Q: What surface does the binder cover on this target, the Colicin D C-terminal domain-containing protein from Bacillota? The binder is an 85-residue minibinder.

Target: MTYNDSSVDKAFSKHSGDFGSYPDGSSNSVNSFKNDLSSFIDNPDNIQKPGTWWGSEGTHIFNPNTNQWVFINSDGTFNTAFKLSIEQMKHLLETGVVK

Starting binder: QVTVDDVNDVLEFLTEPQADPFITVSSLIPRFLEFVRRNRLRGIQGRIAAEVVRIMERNAGSAERAIDAAGDYLAELRRRIKAAQ

Here is the predicted structure of the unmutated complex.
Amino acid sequence: MTYNDSSVDKAFSKHSGDFGSYPDGSSNSVNSFKNDLSSFIDNPDNIQKPGTWWGSEGTHIFNPNTNQWVFINSDGTFNTAFKLSIEQMKHLLETGVVK
Amino acid sequence: QVTVDDVNDVLEFLTEPQADPFITVSSLIPRFLEFVRRNRLRGIQGRIAAEVVRIMERNAGSAERAIDAAGDYLAELRRRIKAAQ
């Protein structure tokens, strides 16, 4: 999996609080966020499931206890990450689809 | 010119859980337009944003249905952009 700087910066600014606490917008804080995402993706307690996000094929990596979710594009690049609702998480578990 | 990234930004806006389970289409529309302006989604501003608003207005009775219909339109747009690459 690879990180596109634009996608990571957008996810950091919008959603980093779903994954950790980051004191500012510095490169150190963004790097900490990337490390936390990589640890989440590599954590064997989290579920990896092929599926779709609005019809785009990729890989879901998610924790049904925390509702944290990461979507990886079919080309292996990071797309986005944030917390899903309980209803979205249930649908993801049942179908492999996030809408 | 609209990009896949611009479309994904709006799809993300539509995907994120809403804090208010009673959100209405009338409140969703200005939130969508503010999101487009704030994030400087120039490829979305204008014709595409107007179409999203029109779709949401046609589904004024249900924010869930309005989100679904707007997302379907945008997902199809994304498919067309990718097919042209």

A: It covers a patch containing the target's Trp53, Trp54, Phe82 and His15, along with Lys10, Lys14 and Lys99. The binder presents its first and fourth helices to this surface. All structures and binding effects here are model predictions, so experiments might show something different.

Q: What happens with binder Asn8 to Asp and Ile67 to Ser? Asn8 rests against target Trp53, and Ile67 grazes Trp54.

A: Predicted affinity is far lower. Both new residues keep those contacts, but binder Glu16 leaves target Phe82, and Pro17 leaves Leu84 and Ser85. Added charge or lost hydrophobic bulk may shift the fit.

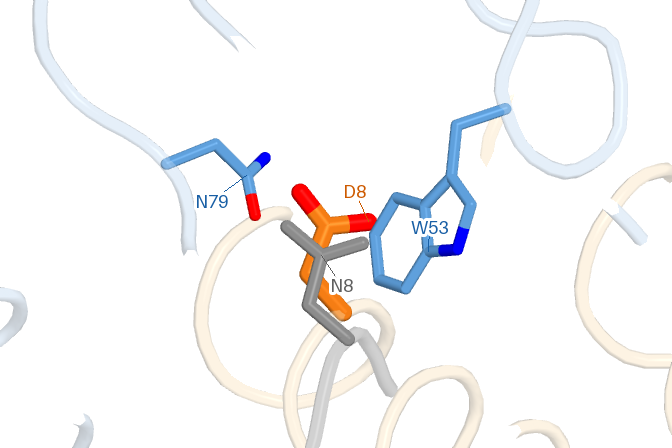
Binder Asn8 to Asp near target Trp53 and Asn79, with the old side chain gray, the new one orange and target residues blue. Here and below, any dashes link polar atoms that lie close in one sampled model; some don't hold up in repeat predictions, and the text doesn't count them.

Q: Binder Leu11 lies against both target tryptophans, with Ile67 just reaching Trp54. How do Leu11 to Val and Ile67 to Thr fare?

A: The variant is far inferior by the score and has no reliable placement. Shorter side chains may leave the rings poorly covered, though either mutation could be responsible.

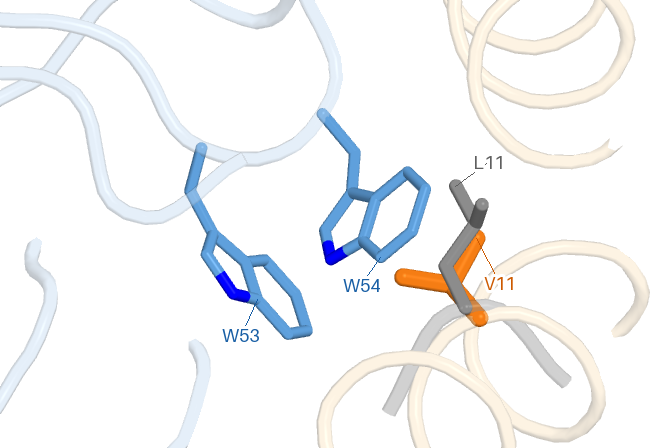
Binder Leu11 to Val beside target Trp53 and Trp54.

Q: What about binder Leu14 to Lys, Arg78 to Glu and Lys82 to Arg? Leu14 skims target Trp54, Arg78 hydrogen-bonds to the backbone of both tryptophans, and Lys82 bonds to Ser56.

A: Predicted affinity is much lower, and the binding mode is uncertain. Glutamate cannot donate arginine's hydrogen bonds, and the new lysine may repel target Lys99, but their effects cannot be separated.

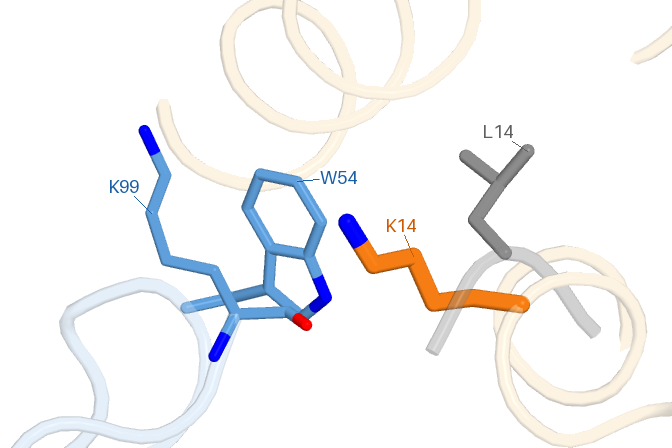
Binder Leu14 to Lys near target Trp54 and Lys99, overlaid on the earlier pose.

Q: Suppose the binder takes Leu11 to Tyr, Glu16 to Asn and Asp68 to Glu. Leu11 meets the target tryptophans, Glu16 bonds to His15 and touches Phe82, and Asp68 forms a salt bridge with Lys99.

A: By the score, this is far inferior, with no trustworthy pose. Tyrosine's hydroxyl may be hard to accommodate beside the rings, although the other mutations also alter interface residues.

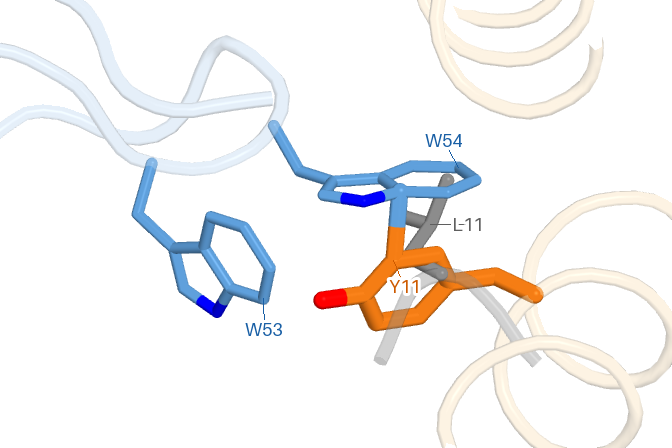
Binder Leu11 to Tyr next to target Trp53 and Trp54.

Q: And binder Arg78 to Tyr with Lys82 to Thr, replacing the donors to the target's tryptophan backbone and Ser56?

A: Predicted affinity is lower. Tyr78 only brushes target Asn73 and Asn79, while Thr82 has no lasting partner. Binder Asp5 and Asn8 gain bonds to target Ser6 and Asn79, suggesting a shifted fit that is less favorable overall.

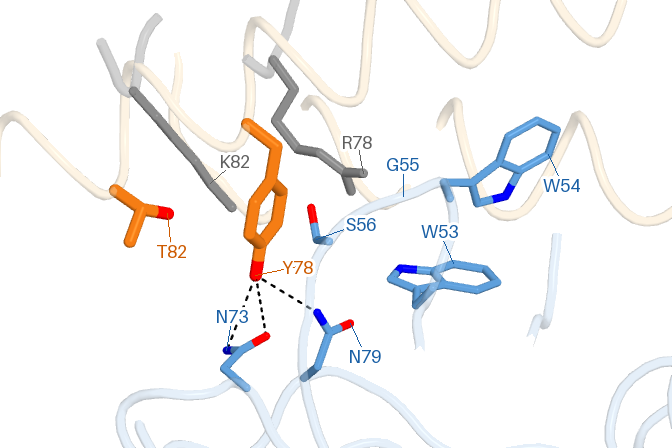
Binder Arg78 to Tyr and Lys82 to Thr, with target Trp53 through Ser56, Asn73 and Asn79.

Q: Binder Leu11 touches the target's tryptophan pair, and Arg78 holds their backbone. What comes of Leu11 to Phe with Arg78 to Lys?

A: The variant is much inferior by the score. Phe11 still meets both rings, and Lys78 bonds to target Ser56 instead. Binder Lys82 loses its Ser56 bond, and Glu16 loses its His15 bond and Phe82 contact. These combined rearrangements may matter more than either residue's own chemistry.

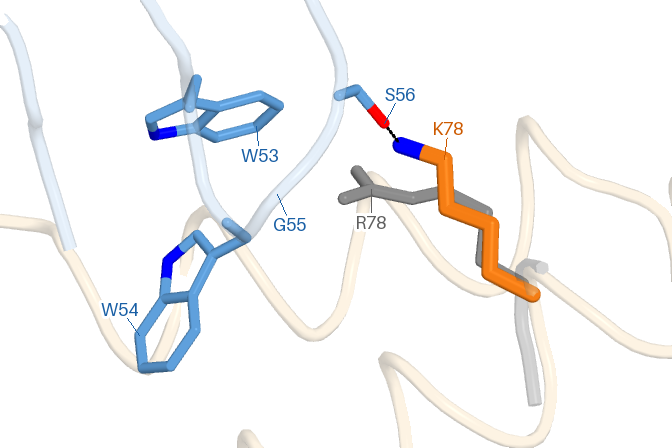
Binder Arg78 to Lys alongside target Trp53 through Ser56.

Q: How about binder Leu11 to Lys and Ala75 to Gln? Both original residues sit against target Trp54, and Leu11 also against Trp53.

A: Predicted affinity is far lower, and the model cannot place the binder with confidence. Burying a charge is probably costly here, and glutamine may crowd the space that alanine fills.

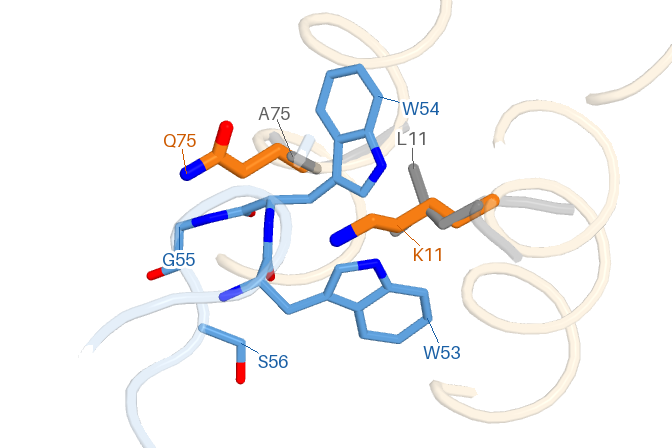
Binder Ala75 to Gln and Leu11 to Lys near target Trp53 through Ser56, overlaid on the earlier pose.

Q: Binder Glu51, in the third helix, has no regular target partner, and Asp72 grazes target Trp54. What do Glu51 to Arg and Asp72 to Glu do?

A: This variant is superior by the score and becomes the current lead, with both mutations carried forward. Arg51 stays off the interface and Glu72 still just reaches Trp54, so contacts do not explain the gain. Glutamate's greater preference for helices might contribute.

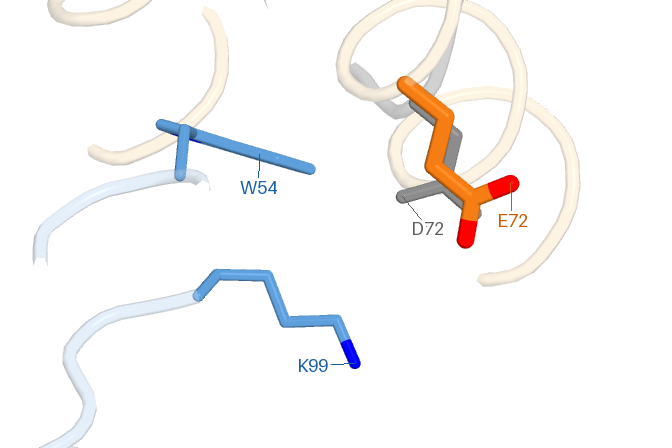
Binder Asp72 to Glu near target Trp54 and Lys99.

Q: What of binder Glu16 to Ile, Phe35 to His and Arg80 to Glu? Glu16 engages target His15 and Phe82, Phe35 skims Lys14, and Arg80 has no stable contact.

A: Predicted affinity is higher, and all three enter the current lead. Ile16 gives up His15 but stays against Phe82, while His35 and Glu80 make no persistent contacts. Binder Asp5 gains a bond to target Ser6, and Asp9 lets go of Lys10. A hydrophobic neighbor plausibly suits Phe82, but the credit belongs to the group.

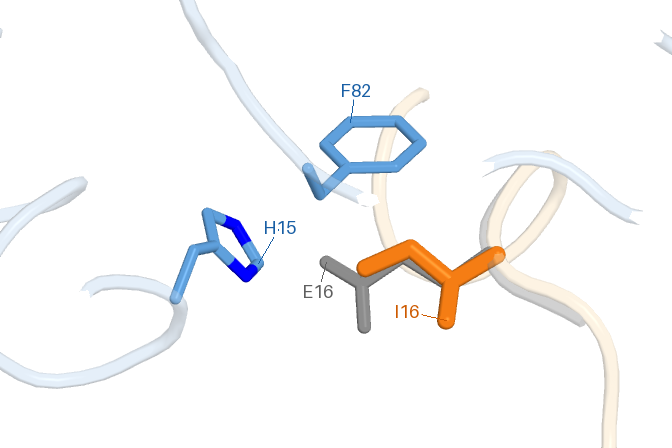
Binder Glu16 to Ile beside target His15 and Phe82.

Q: Binder Glu12 pairs with target Lys14, bonds to His15 and Thr80, and touches Trp53 and Phe82. Ile16 also touches Phe82. What follows from Glu12 to Pro and Ile16 to Thr?

A: The result is far inferior by the score, without a dependable pose. Proline removes the carboxylate and probably distorts the first helix, while threonine offers Phe82 less nonpolar surface.

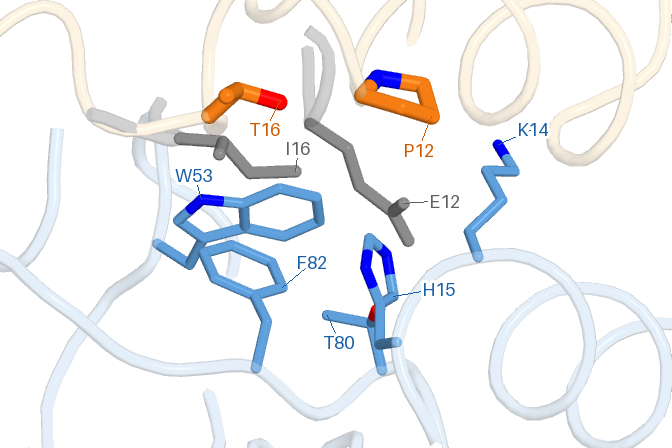
Binder Glu12 to Pro and Ile16 to Thr, overlaid on the earlier pose, with target Lys14, His15, Trp53, Thr80 and Phe82.

Q: And binder Phe22 to Ser, Arg31 to Gln and Ala50 to Ser? They lie in a loop, the second helix and the third, none in sustained contact with the target.

A: Predicted affinity is about unchanged, and the current lead stays. The replacements also remain clear of the target, which probably explains their small effect.

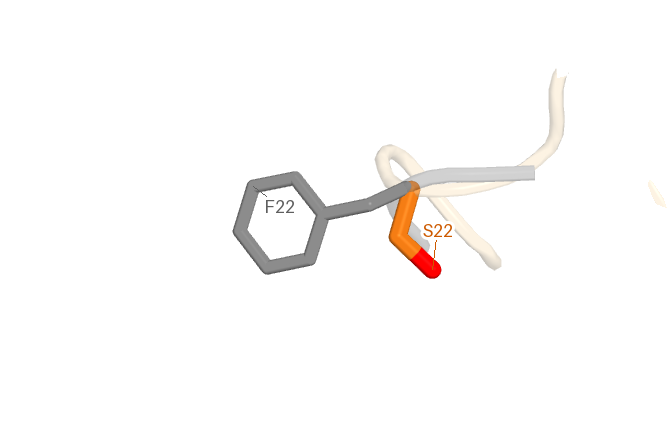
Binder Phe22 to Ser, with no target residue close enough to draw.

Q: Consider binder Asp6 to Glu, Leu11 to Ala and Asp68 to Asn. Asp6 brushes target Lys10, Leu11 covers the tryptophans, and Asp68 pairs with Lys99.

A: Predicted affinity is much lower, and no convincing complex emerges. Alanine probably leaves a gap beside the rings, while neutral asparagine cannot form the salt bridge.

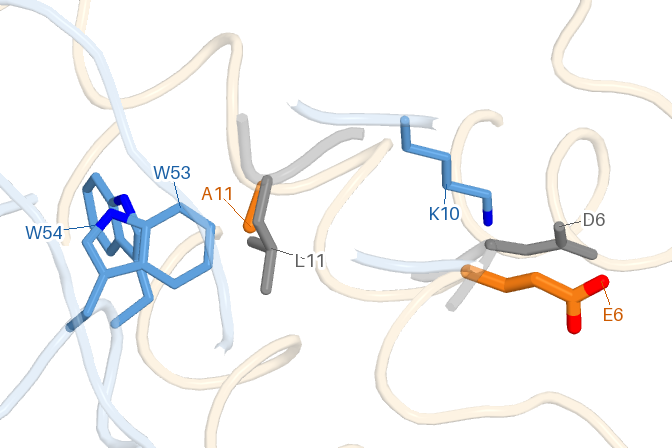
Binder Leu11 to Ala and Asp6 to Glu near target Lys10, Trp53 and Trp54.

Q: What about binder Glu12 to Met and Asp68 to Gly? Glu12 bonds to target Lys14, His15 and Thr80, and Asp68 to Lys99.

A: This one is far inferior by the score, and its docking is unresolved. Two acidic partners disappear together, and glycine may also loosen the fourth helix.

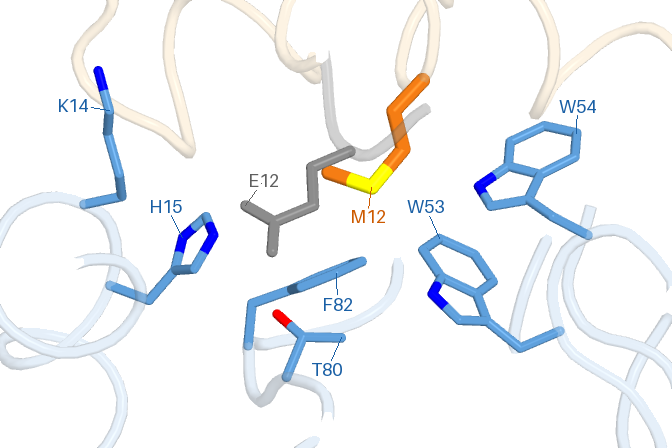
Binder Glu12 to Met among target Lys14, His15, Trp53, Trp54, Thr80 and Phe82.

Q: At the end of the binder's first helix, Pro17 rests against target Ser85, and Gln18 has no regular partner. How do Pro17 to Lys and Gln18 to Gly fare?

A: Predicted affinity is higher, so both join the current lead. Lys17 holds no contact, Gly18 just reaches target Gln88, and binder Glu12 loses its salt bridge to target Lys14. These contacts do not account for the gain; a more relaxed helix end is one possibility.

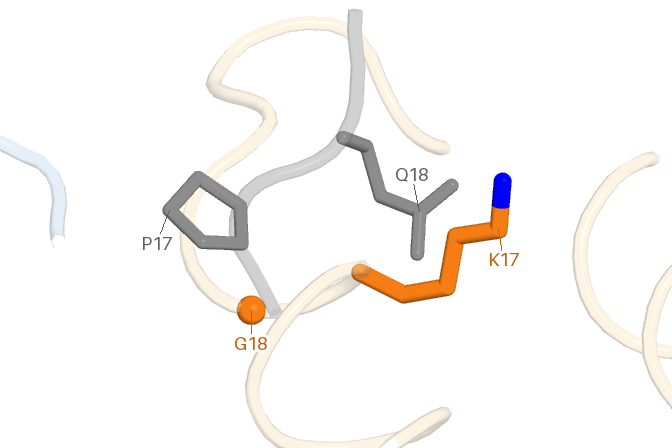
Binder Pro17 to Lys and Gln18 to Gly, with the earlier binder overlaid on the variant's pose and no target residue close enough to draw.

Q: Binder Arg78 still bonds to the target's tryptophan backbone, while Lys82 now only skims Ser56. What happens with Arg78 to Lys and Lys82 to Leu?

A: The variant is about level by the score and is not kept. Lys78 bonds to target Ser56, and Leu82 has no lasting contact. Arginine's backbone bonds therefore seem dispensable in this design.

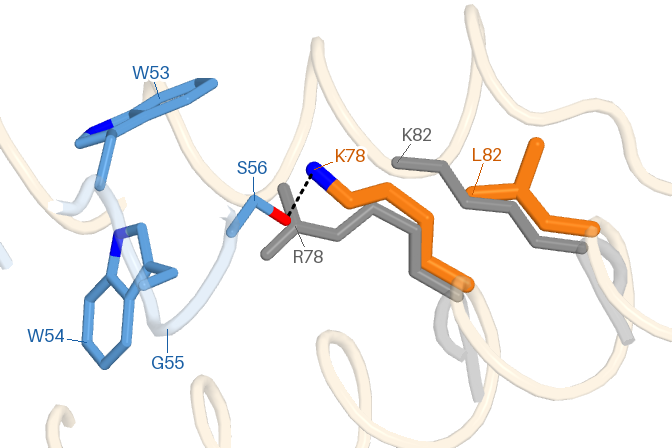
Binder Arg78 to Lys and Lys82 to Leu near target Trp53 through Ser56.

Q: And binder Leu11 to Phe with Asn39 to Gln? Leu11 touches both target tryptophans and bonds to Trp54 through its backbone, while Asn39 grazes Lys14.

A: Predicted affinity is essentially the same, so the current lead stands. Both replacements preserve those contacts. Binder Leu14 gains contact with target Trp54 as Ala75 loses it, and Glu12 regains its salt bridge. Phenylalanine can apparently fit here. Since Phe11 and Lys78 are each tolerated in this lead, their earlier large loss may reflect their combination or the different background.

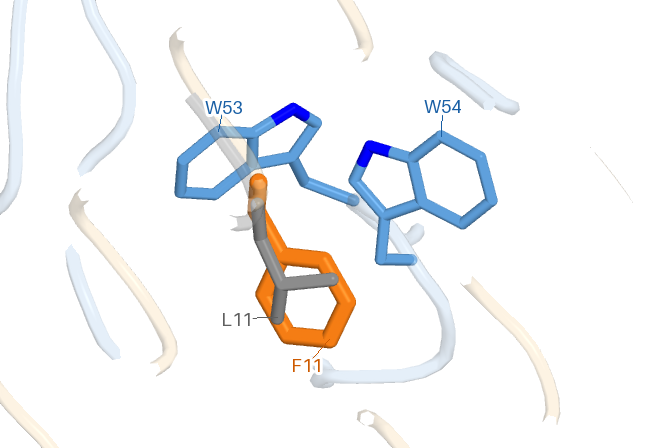
Binder Leu11 to Phe against target Trp53 and Trp54.

Q: What about binder Leu11 to Trp, Glu12 to Tyr and Asp68 to Phe? Leu11 meets the target tryptophans, Glu12 bonds to His15 and Thr80, and Asp68 pairs with Lys99.

A: By the score it is far inferior, and the predicted placement is unreliable. Three bulky rings may overcrowd the interface while removing two carboxylates that complement the target.

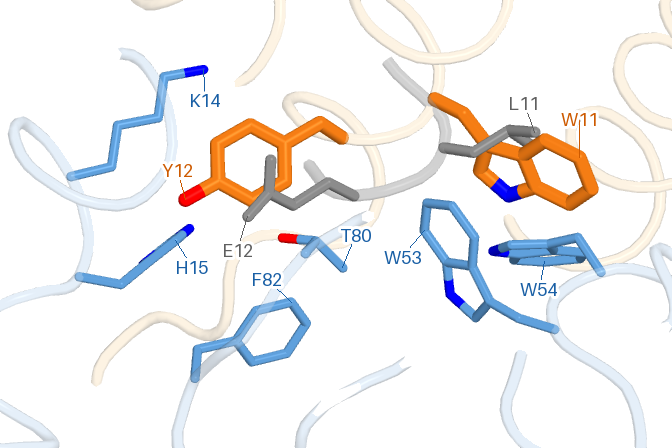
Binder Glu12 to Tyr and Leu11 to Trp, overlaid on the earlier pose, with target Lys14, His15, Trp53, Trp54, Thr80 and Phe82.

Q: Binder Asn39 lightly touches target Lys14, and Arg78 reaches the tryptophan backbone. How does Asn39 to His with Arg78 to His compare?

A: There is little change in predicted affinity, and neither is carried forward. His39 still grazes Lys14, and His78 has no stable partner. Binder Asn8 gains a bond to target Asn79, and Glu12 recovers its salt bridge to Lys14, perhaps offsetting the lost bonds.

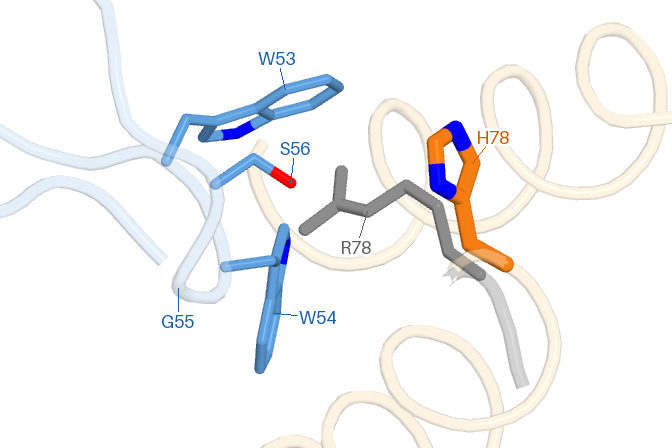
Binder Arg78 to His near target Trp53 through Ser56.

Q: What if binder Leu11, against the target tryptophans, and Ile16, against Phe82, trade identities: Leu11 to Ile and Ile16 to Leu?

A: Predicted affinity is far lower. Both still touch their aromatic partners, but position 11 loses its backbone bond to Trp54. Binder Asn8, Thr15 and Ile67 also lose contact with target Trp53, Lys99 and Trp54, respectively. Branching next to the backbone may suit position 11 poorly, as the valine variant also suggests, though neither variant isolates it.

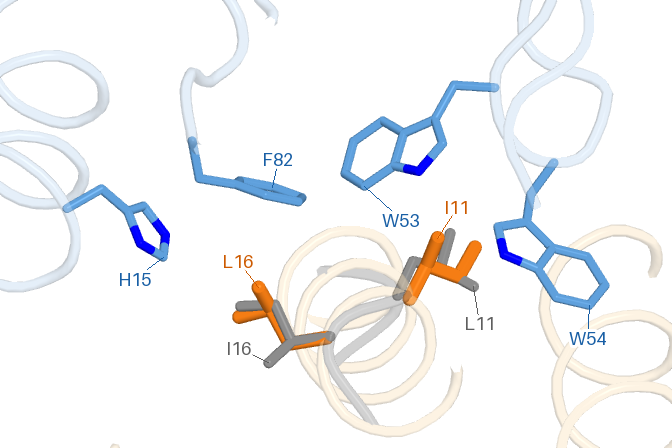
Binder Leu11 to Ile and Ile16 to Leu, with target His15, Trp53, Trp54 and Phe82.

Q: Which design is best overall?

A: It is the current lead, carrying Glu16 to Ile, Pro17 to Lys, Gln18 to Gly, Phe35 to His, Glu51 to Arg, Asp72 to Glu and Arg80 to Glu. It is far superior to the starting binder by the score, and its interface is predicted with confidence.

Final binder: QVTVDDVNDVLEFLTIKGADPFITVSSLIPRFLEHVRRNRLRGIQGRIAARVVRIMERNAGSAERAIDAAGEYLAELRREIKAAQ

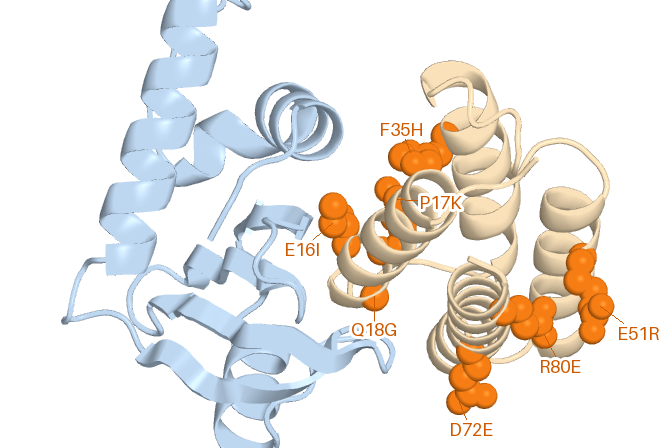
The final complex, with the target pale blue, the binder pale orange and side chains that differ from the start as orange spheres.

Q: What does this target want from a binder?

A: The predictions favor a close hydrophobic fit around target Trp53 and Trp54. Binder position 11 suits leucine, or phenylalanine in some settings, supported by Asn8, Ile67 and the small Ala75. Binder Ile16 supplies a nonpolar face for target Phe82. Binder Thr15, never varied, bonds to both tryptophans and to Gln88.

Around that core, the predictions favor acidic side chains: binder Glu12 for target His15 and Thr80, Asp9 for Lys14, and Asp68 for Lys99. Binder Arg78 bonds to the tryptophan backbone, but lysine or histidine is tolerated there in the final design. The gains come mostly with mutations at or beyond the rim of the interface.

The predictions argue against small, branched-at-the-backbone or charged residues at binder position 11, and against tyrosine or tryptophan there. They also discourage replacing Glu12 or Asp68, or putting polar residues at position 67. Each of these warnings rests on variants with several mutations, so the blame for any single one remains an inference.